# A helical minibinder for Wallemia cytochrome b5

The starting design was a 63-residue minibinder with two helices, modelled against cytochrome b5 from Wallemia, or possibly one domain of it.

Target sequence: MTTIINLVLTIKLIYDIFRLIYPSINYQILTYTPKSSTIFRSYSPKELYEFNGKDESKPIYIAIGGLVFDVTKGKSFYGPDGPYGNFAGRDASRGMALHSFDEDILTPIDEPKDSLSDLTREQRSAMDEWIDHFKRKYTVVGSF

Starting binder: SELEEMRRRLERYLAPFRFLKRLRRFLERNFGGSERGRRIIRILEELMRRLRFFIAENFPEFL

On the binder's first helix, Leu10, Leu14 and Phe17 covered target Phe77, Gly82 and Pro83, with Arg18 and Lys21 beside the loop around target Asp81. On the second, Arg52, Ile55 and Ala56 gathered around target Tyr84, and Arg52 formed a salt bridge with target Asp102. The terminal Leu63 sat among target Phe77, Tyr84 and Trp130.

All structures and mutation effects described here were computed, and none was measured. Each variant was built from the running best, and all mutations are in the binder.

## Leu10Gly + Leu63Gln

Predicted affinity after Leu10Gly + Leu63Gln was sharply reduced, and the binder could not be placed reliably. Both leucines had touched target Phe77, and Leu63 also met Tyr84 and Trp130. Glycine removes a side chain and destabilizes helices, while glutamine brings a polar amide into aromatic surroundings. Either could explain the loss.

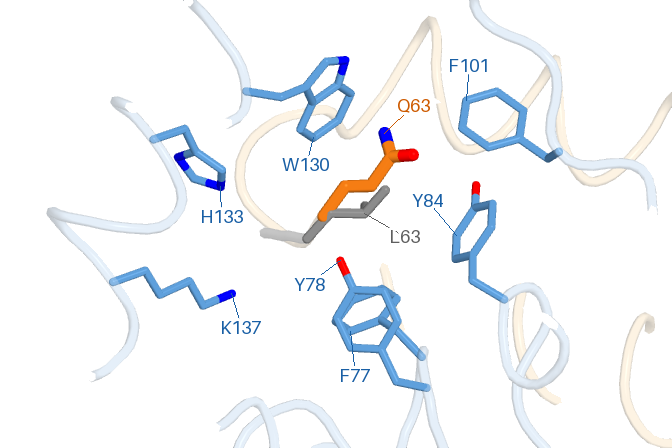
Leu63Gln laid onto the earlier pose near target Phe77, Tyr84 and Trp130, with the old side chain gray, the new one orange and target residues blue. Only one of the repeated predictions is pictured each time, with dashes for its possible hydrogen bonds; some don't hold up in repeat predictions, and the text doesn't count them.

## Arg12Gly + Glu46Asp + Glu57Lys

The computed effect of Arg12Gly + Glu46Asp + Glu57Lys on binding was neutral, and the starting design stayed. The pose moved, and Lys57 lost the hydrogen bond and packing that glutamate had made with target His99, suggesting these were dispensable. Position 12 only grazed the target before and after, and position 46 had no lasting contact.

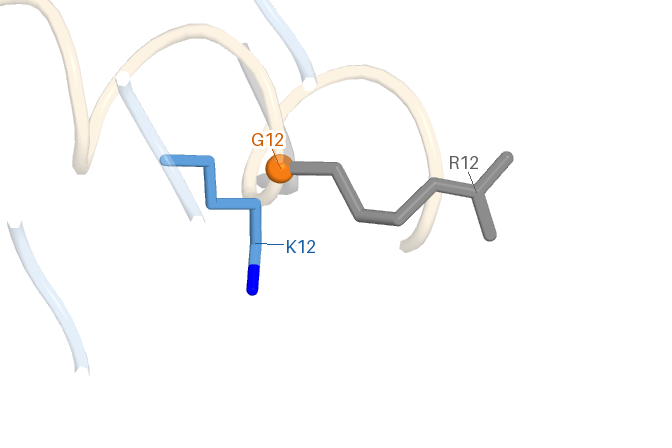
Arg12Gly near target Lys12, with the old binder laid onto the new pose.

## Ala15Val + Phe17Leu + Arg22Ala

After Ala15Val + Phe17Leu + Arg22Ala, the binder was predicted to hold the target more loosely than the running best. Val15 gained target Tyr15, and Ala22 gave up only a faint contact with Asp81. Leu17, however, reached only Pro83, whereas the flat phenylalanine ring had covered Gly82 too. Binder Leu14 and Arg52 lost target Pro83, and Ala56 met Trp130 but lost its backbone hydrogen bond to Tyr84. Poorer coverage of this loop was the likely cost.

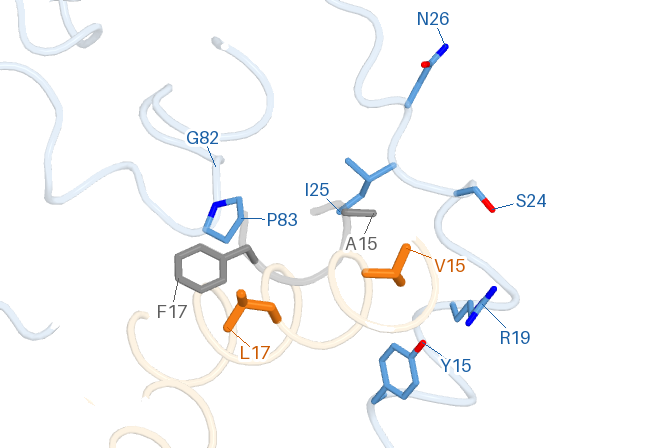
Ala15Val and Phe17Leu with target Tyr15, Gly82 and Pro83.

## Leu20Ala + Ala56Ile + Leu63Pro

Leu20Ala + Ala56Ile + Leu63Pro was expected to make the binder far less potent, and no credible pose emerged. Leu20 had made no regular target contact. Ala56 had sat close against target Tyr84 and Phe101, where a branched isoleucine may not fit. Proline at 63 shortens the reach into the aromatic cluster and constrains a backbone that had hydrogen bonded to target Tyr78 and Tyr138. These possible costs could not be separated.

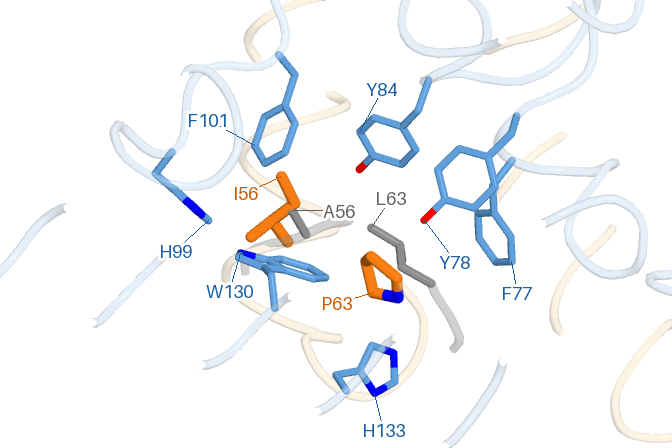
Leu63Pro and Ala56Ile laid onto the earlier pose among target Phe77, Tyr84, Phe101 and Trp130.

## Pro16Val + Arg18Val

With Pro16Val + Arg18Val adopted, the target was predicted to be held more tightly, and this variant became the running best. Proline had only brushed target Arg19, whereas Val16 rested against Ile11, and binder Ala15 now met target Tyr15. Replacing proline also restores a backbone amide, which may have steadied the helix. Val18 kept little of arginine's contact with target Asp81, and binder Lys21 lost its bond to Gly82, so position 16 was the likelier source of the gain.

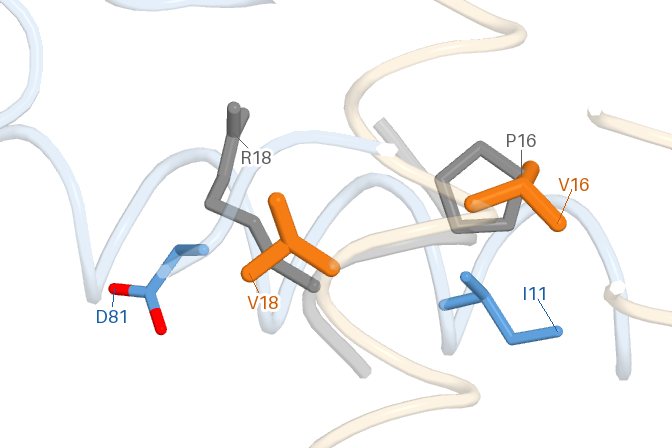
Arg18Val and Pro16Val near target Asp81 and Ile11, with the old binder laid onto the new pose.

## Lys21Leu + Phe53Met

According to the prediction, Lys21Leu + Phe53Met bound much as the running best did, and it was not kept. Leu21 stayed against target Asp81 but could not make lysine's hydrogen bond to the Pro80 backbone, which binder Arg25 took over. Met53 lay more firmly against target Phe101 than phenylalanine had, and binder Val18 reached target Tyr27, without net benefit.

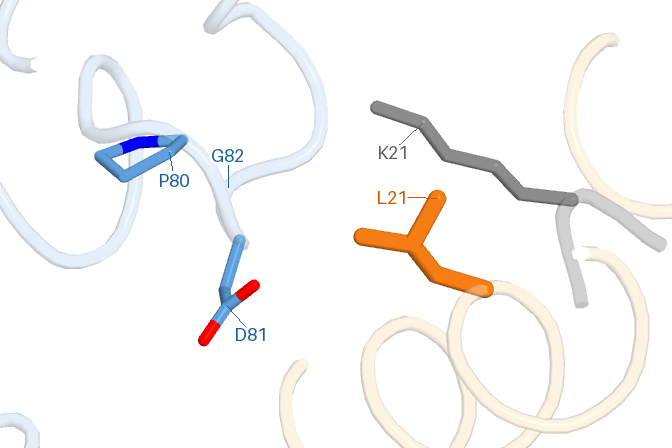
Lys21Leu beside target Pro80, Asp81 and Gly82.

## Glu57Met + Phe62Glu

Predicted affinity after Glu57Met + Phe62Glu was essentially unchanged, so the running best stood. In a shifted pose, Met57 touched target His99, which Glu57 no longer did, while binder Phe19 met target Tyr15 and Arg49 met Asp102. Position 62 bonded to target Lys137 through its backbone, which probably explains why so different a side chain was tolerated.

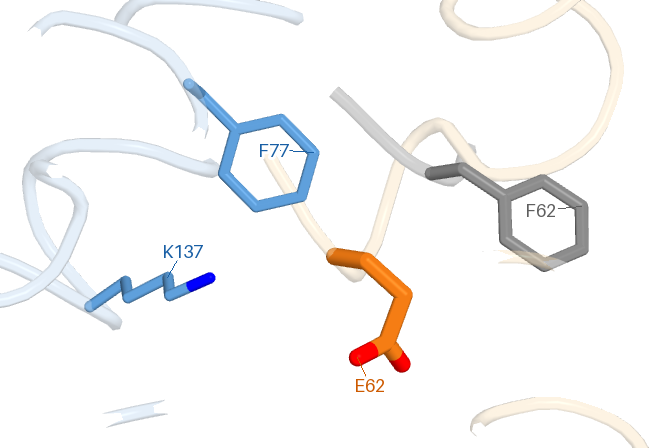
Phe62Glu near target Phe77 and Lys137.

## Val18Arg + Pro60Lys

The modelled effect of Val18Arg + Pro60Lys on binding was positive, and both mutations were carried forward. Proline had only skimmed target Trp130 and His133. Lys60 laid its aliphatic stem against Trp130, formed a salt bridge with Glu129 and made a backbone hydrogen bond to His133. The restored Arg18 regained target Asp81, and binder Arg49 reached Asp102, though Ala15 lost Tyr15 and Arg22 lost a salt bridge to Asp81. Both new side chains suited their acidic neighbors, so either may have helped.

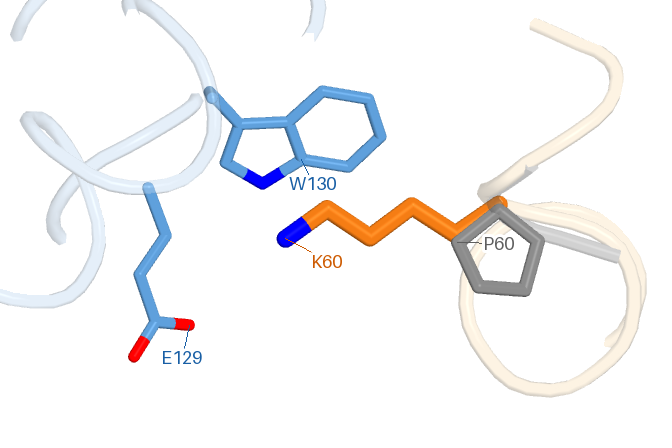
Pro60Lys with target Glu129 and Trp130, the old binder laid onto the new pose.

## Arg22Asn + Arg52Met + Phe53Asn

After Arg22Asn + Arg52Met + Phe53Asn, the predicted grip was looser than that of the running best. Met52 preserved arginine's contacts with target Pro83, Tyr84 and Phe101 but could not form the salt bridge to Asp102. The pose shifted, and binder Arg49 left Asp102 as well. Position 22 remained out of contact and position 53 marginal, making the abandoned aspartate a plausible cause.

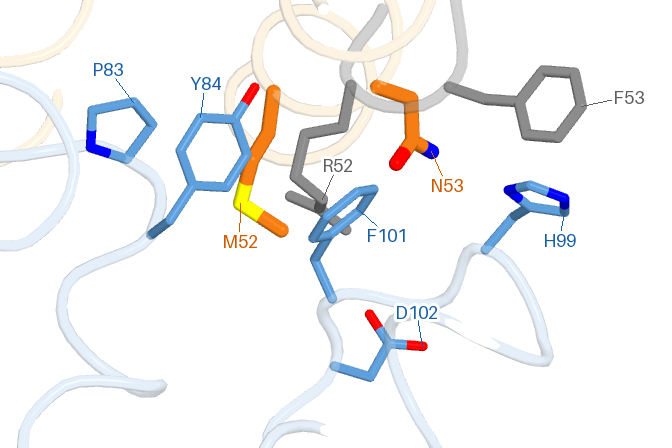
Arg52Met and Phe53Asn with target Pro83, Tyr84, Phe101 and Asp102.

## Val16Ala + Phe26Ala + Arg49Asn

Val16Ala + Phe26Ala + Arg49Asn was expected to leave the binder about equally potent, and it was set aside. Val16 had by then drifted out of contact, while Ala16 touched target Tyr15 in a shifted pose. Position 26 stayed clear of the target. Asn49 scarcely reached target Asp102, and binder Arg52 traded its salt bridge there for a hydrogen bond to the Pro83 backbone. That bond, with closer packing of binder Phe53 against Phe101, may have compensated.

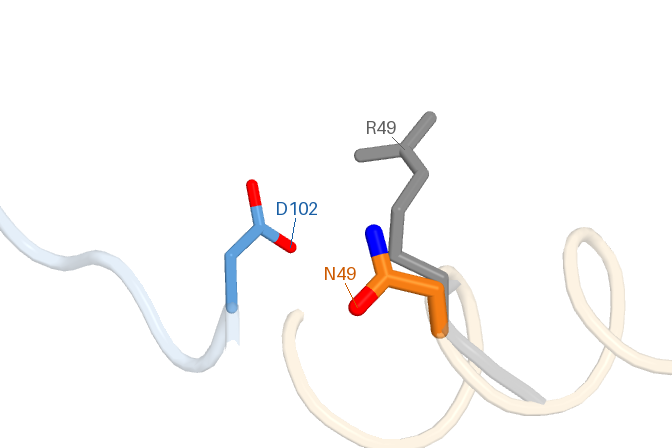
Arg49Asn near target Asp102, with the old binder laid onto the new pose.

## Leu14Glu + Glu61Tyr

Had Leu14Glu + Glu61Tyr been adopted, the target would have been held more weakly, by prediction. Leucine had spanned target Phe77 and Pro83. In a shifted pose, glutamate kept Phe77 and hydrogen bonded to Ser76 but lost Pro83, and binder Phe53 met His99. Position 61 only grazed target His133 either way, so placing a charge on a nonpolar patch was the likelier penalty.

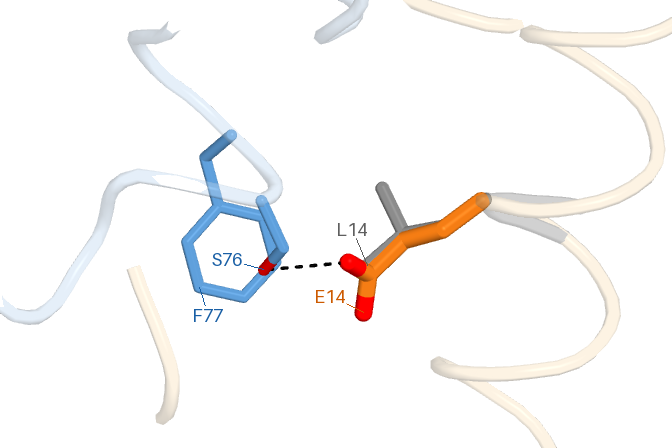
Leu14Glu with target Ser76 and Phe77, the old binder laid onto the new pose.

## Lys21Glu + Arg52His

According to the prediction, Lys21Glu + Arg52His bound far worse than the running best, with no dependable pose. Glutamate could not donate lysine's hydrogen bond to the target Pro80 backbone and may have been repelled by Asp81. Histidine, shorter than arginine and mostly neutral, probably could not span target Pro83, Tyr84, Phe101 and Asp102.

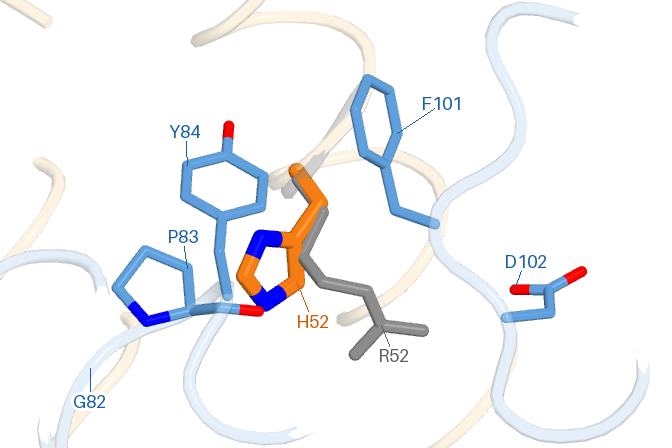
Arg52His laid onto the earlier pose near target Pro83, Tyr84, Phe101 and Asp102.

## Arg29Asp + Arg52Leu

Predicted affinity after Arg29Asp + Arg52Leu was greatly reduced. Like methionine, Leu52 retained the packing and the backbone bond to target Tyr84 but lost the Asp102 salt bridge. Binder Phe17 slipped off target Gly82, while Phe53 gained His99. Position 29 had no persistent contact, although its charge reversal could have mattered indirectly. The contacts did not fully explain so large a drop.

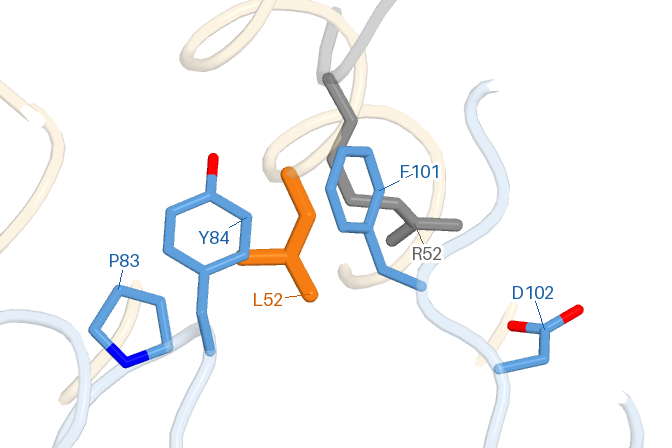
Arg52Leu with target Pro83, Tyr84, Phe101 and Asp102.

## Lys21Leu + Phe53Tyr + Glu61Gln

The computed effect of Lys21Leu + Phe53Tyr + Glu61Gln on binding was positive, making this the running best. Phe53 had only brushed target His99 and Phe101. In an adjusted pose, Tyr53 settled against Ser100 and Phe101 and hydrogen bonded to the Phe101 backbone, as its added hydroxyl allows. Leu21 exchanged the Pro80 bond for contact with target Asp81, which also gained a salt bridge from binder Arg25. Gln61 remained marginal at target His133. Since Lys21Leu had brought no gain alongside methionine at 53, tyrosine was the likeliest contributor, though it was never tested alone.

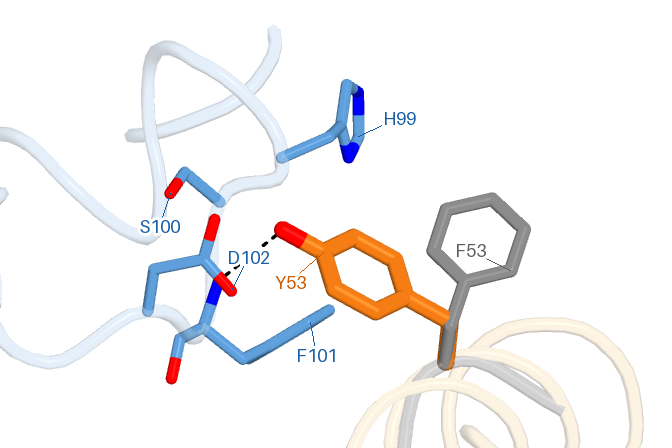
Phe53Tyr beside target Ser100 and Phe101, with the old binder laid onto the new pose.

## Tyr13Asp + Ala15Val

After Tyr13Asp + Ala15Val, the binder was predicted to hold on about as tightly as the running best, which was retained. Neither position engaged the target consistently before or after, which probably explains why a new charge and a larger side chain mattered so little.

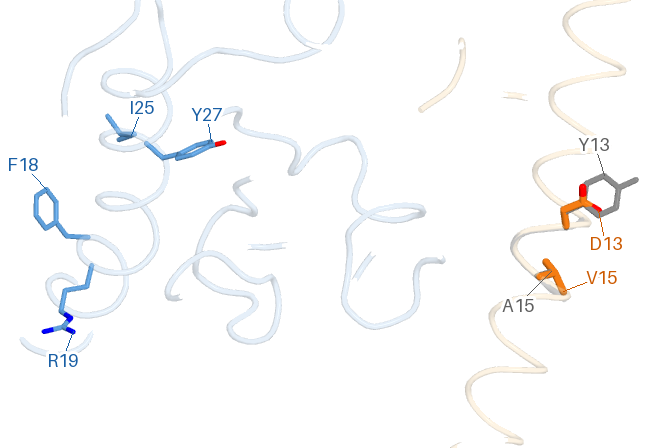
Ala15Val and Tyr13Asp with target Phe18, Arg19, Ile25 and Tyr27.

## Ala15Val + Leu23Lys

Ala15Val + Leu23Lys was expected to leave potency about the same, and it was not kept. The pose moved, but positions 15 and 23 both remained without a lasting partner on the target.

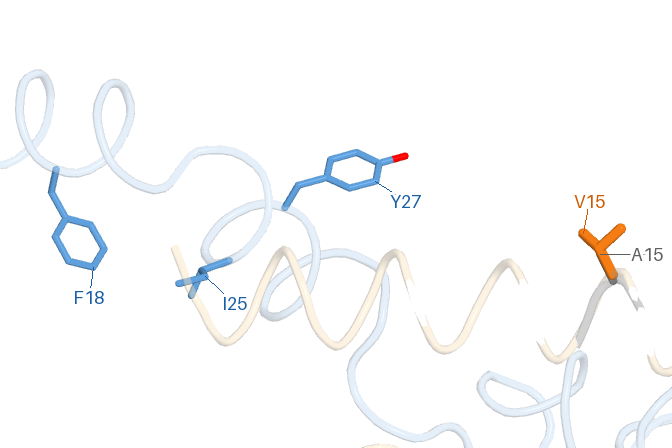
Ala15Val with target Phe18, Ile25 and Tyr27.

## The final design

The best design overall carried Pro16Val + Lys21Leu + Phe53Tyr + Pro60Lys + Glu61Gln, with Arg18 restored. It was predicted to bind far better than the start, through a confidently modelled interface.

Final binder: SELEEMRRRLERYLAVFRFLLRLRRFLERNFGGSERGRRIIRILEELMRRLRYFIAENFKQFL

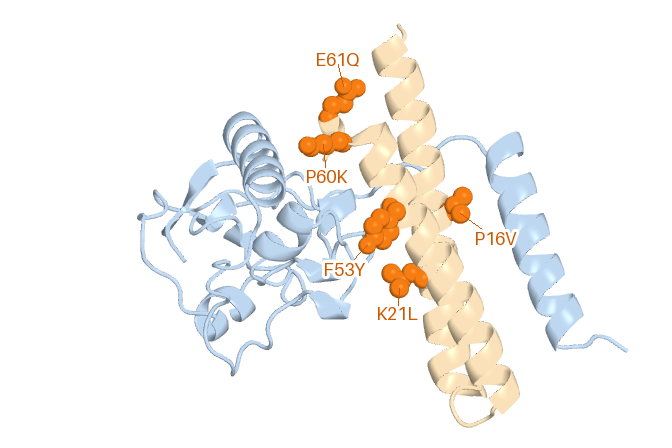
The final complex, with the target pale blue, the binder pale orange and side chains that differ from the start as orange spheres.

## What this target wants

The predictions favored a nonpolar center: binder Leu10, Leu14 and Phe17 across target Phe77, Gly82 and Pro83, Ile55 and a small Ala56 against Tyr84, and Leu63 among Phe77, Tyr84 and Trp130.

Around it, they favored long basic side chains, with binder Arg18 and Arg25 near target Asp81, Arg49 near Asp102, and Lys60 along Trp130. Arg52 was best kept, since every variant replacing it fared worse. Its salt bridge was not essential, however, and in the final model it bonded to the target Phe101 backbone while Arg49 paired with Asp102. Tyrosine at 53 offered both packing and a hydrogen bond to that same backbone, and replacing the helical prolines at 16 and 60 accompanied gains.

The predictions argued against acids at binder positions 14 and 21, bulk at 56, and loss of the ring at 17 or the leucines at 10 and 63. Every variant combined mutations, so these assignments remain inferences.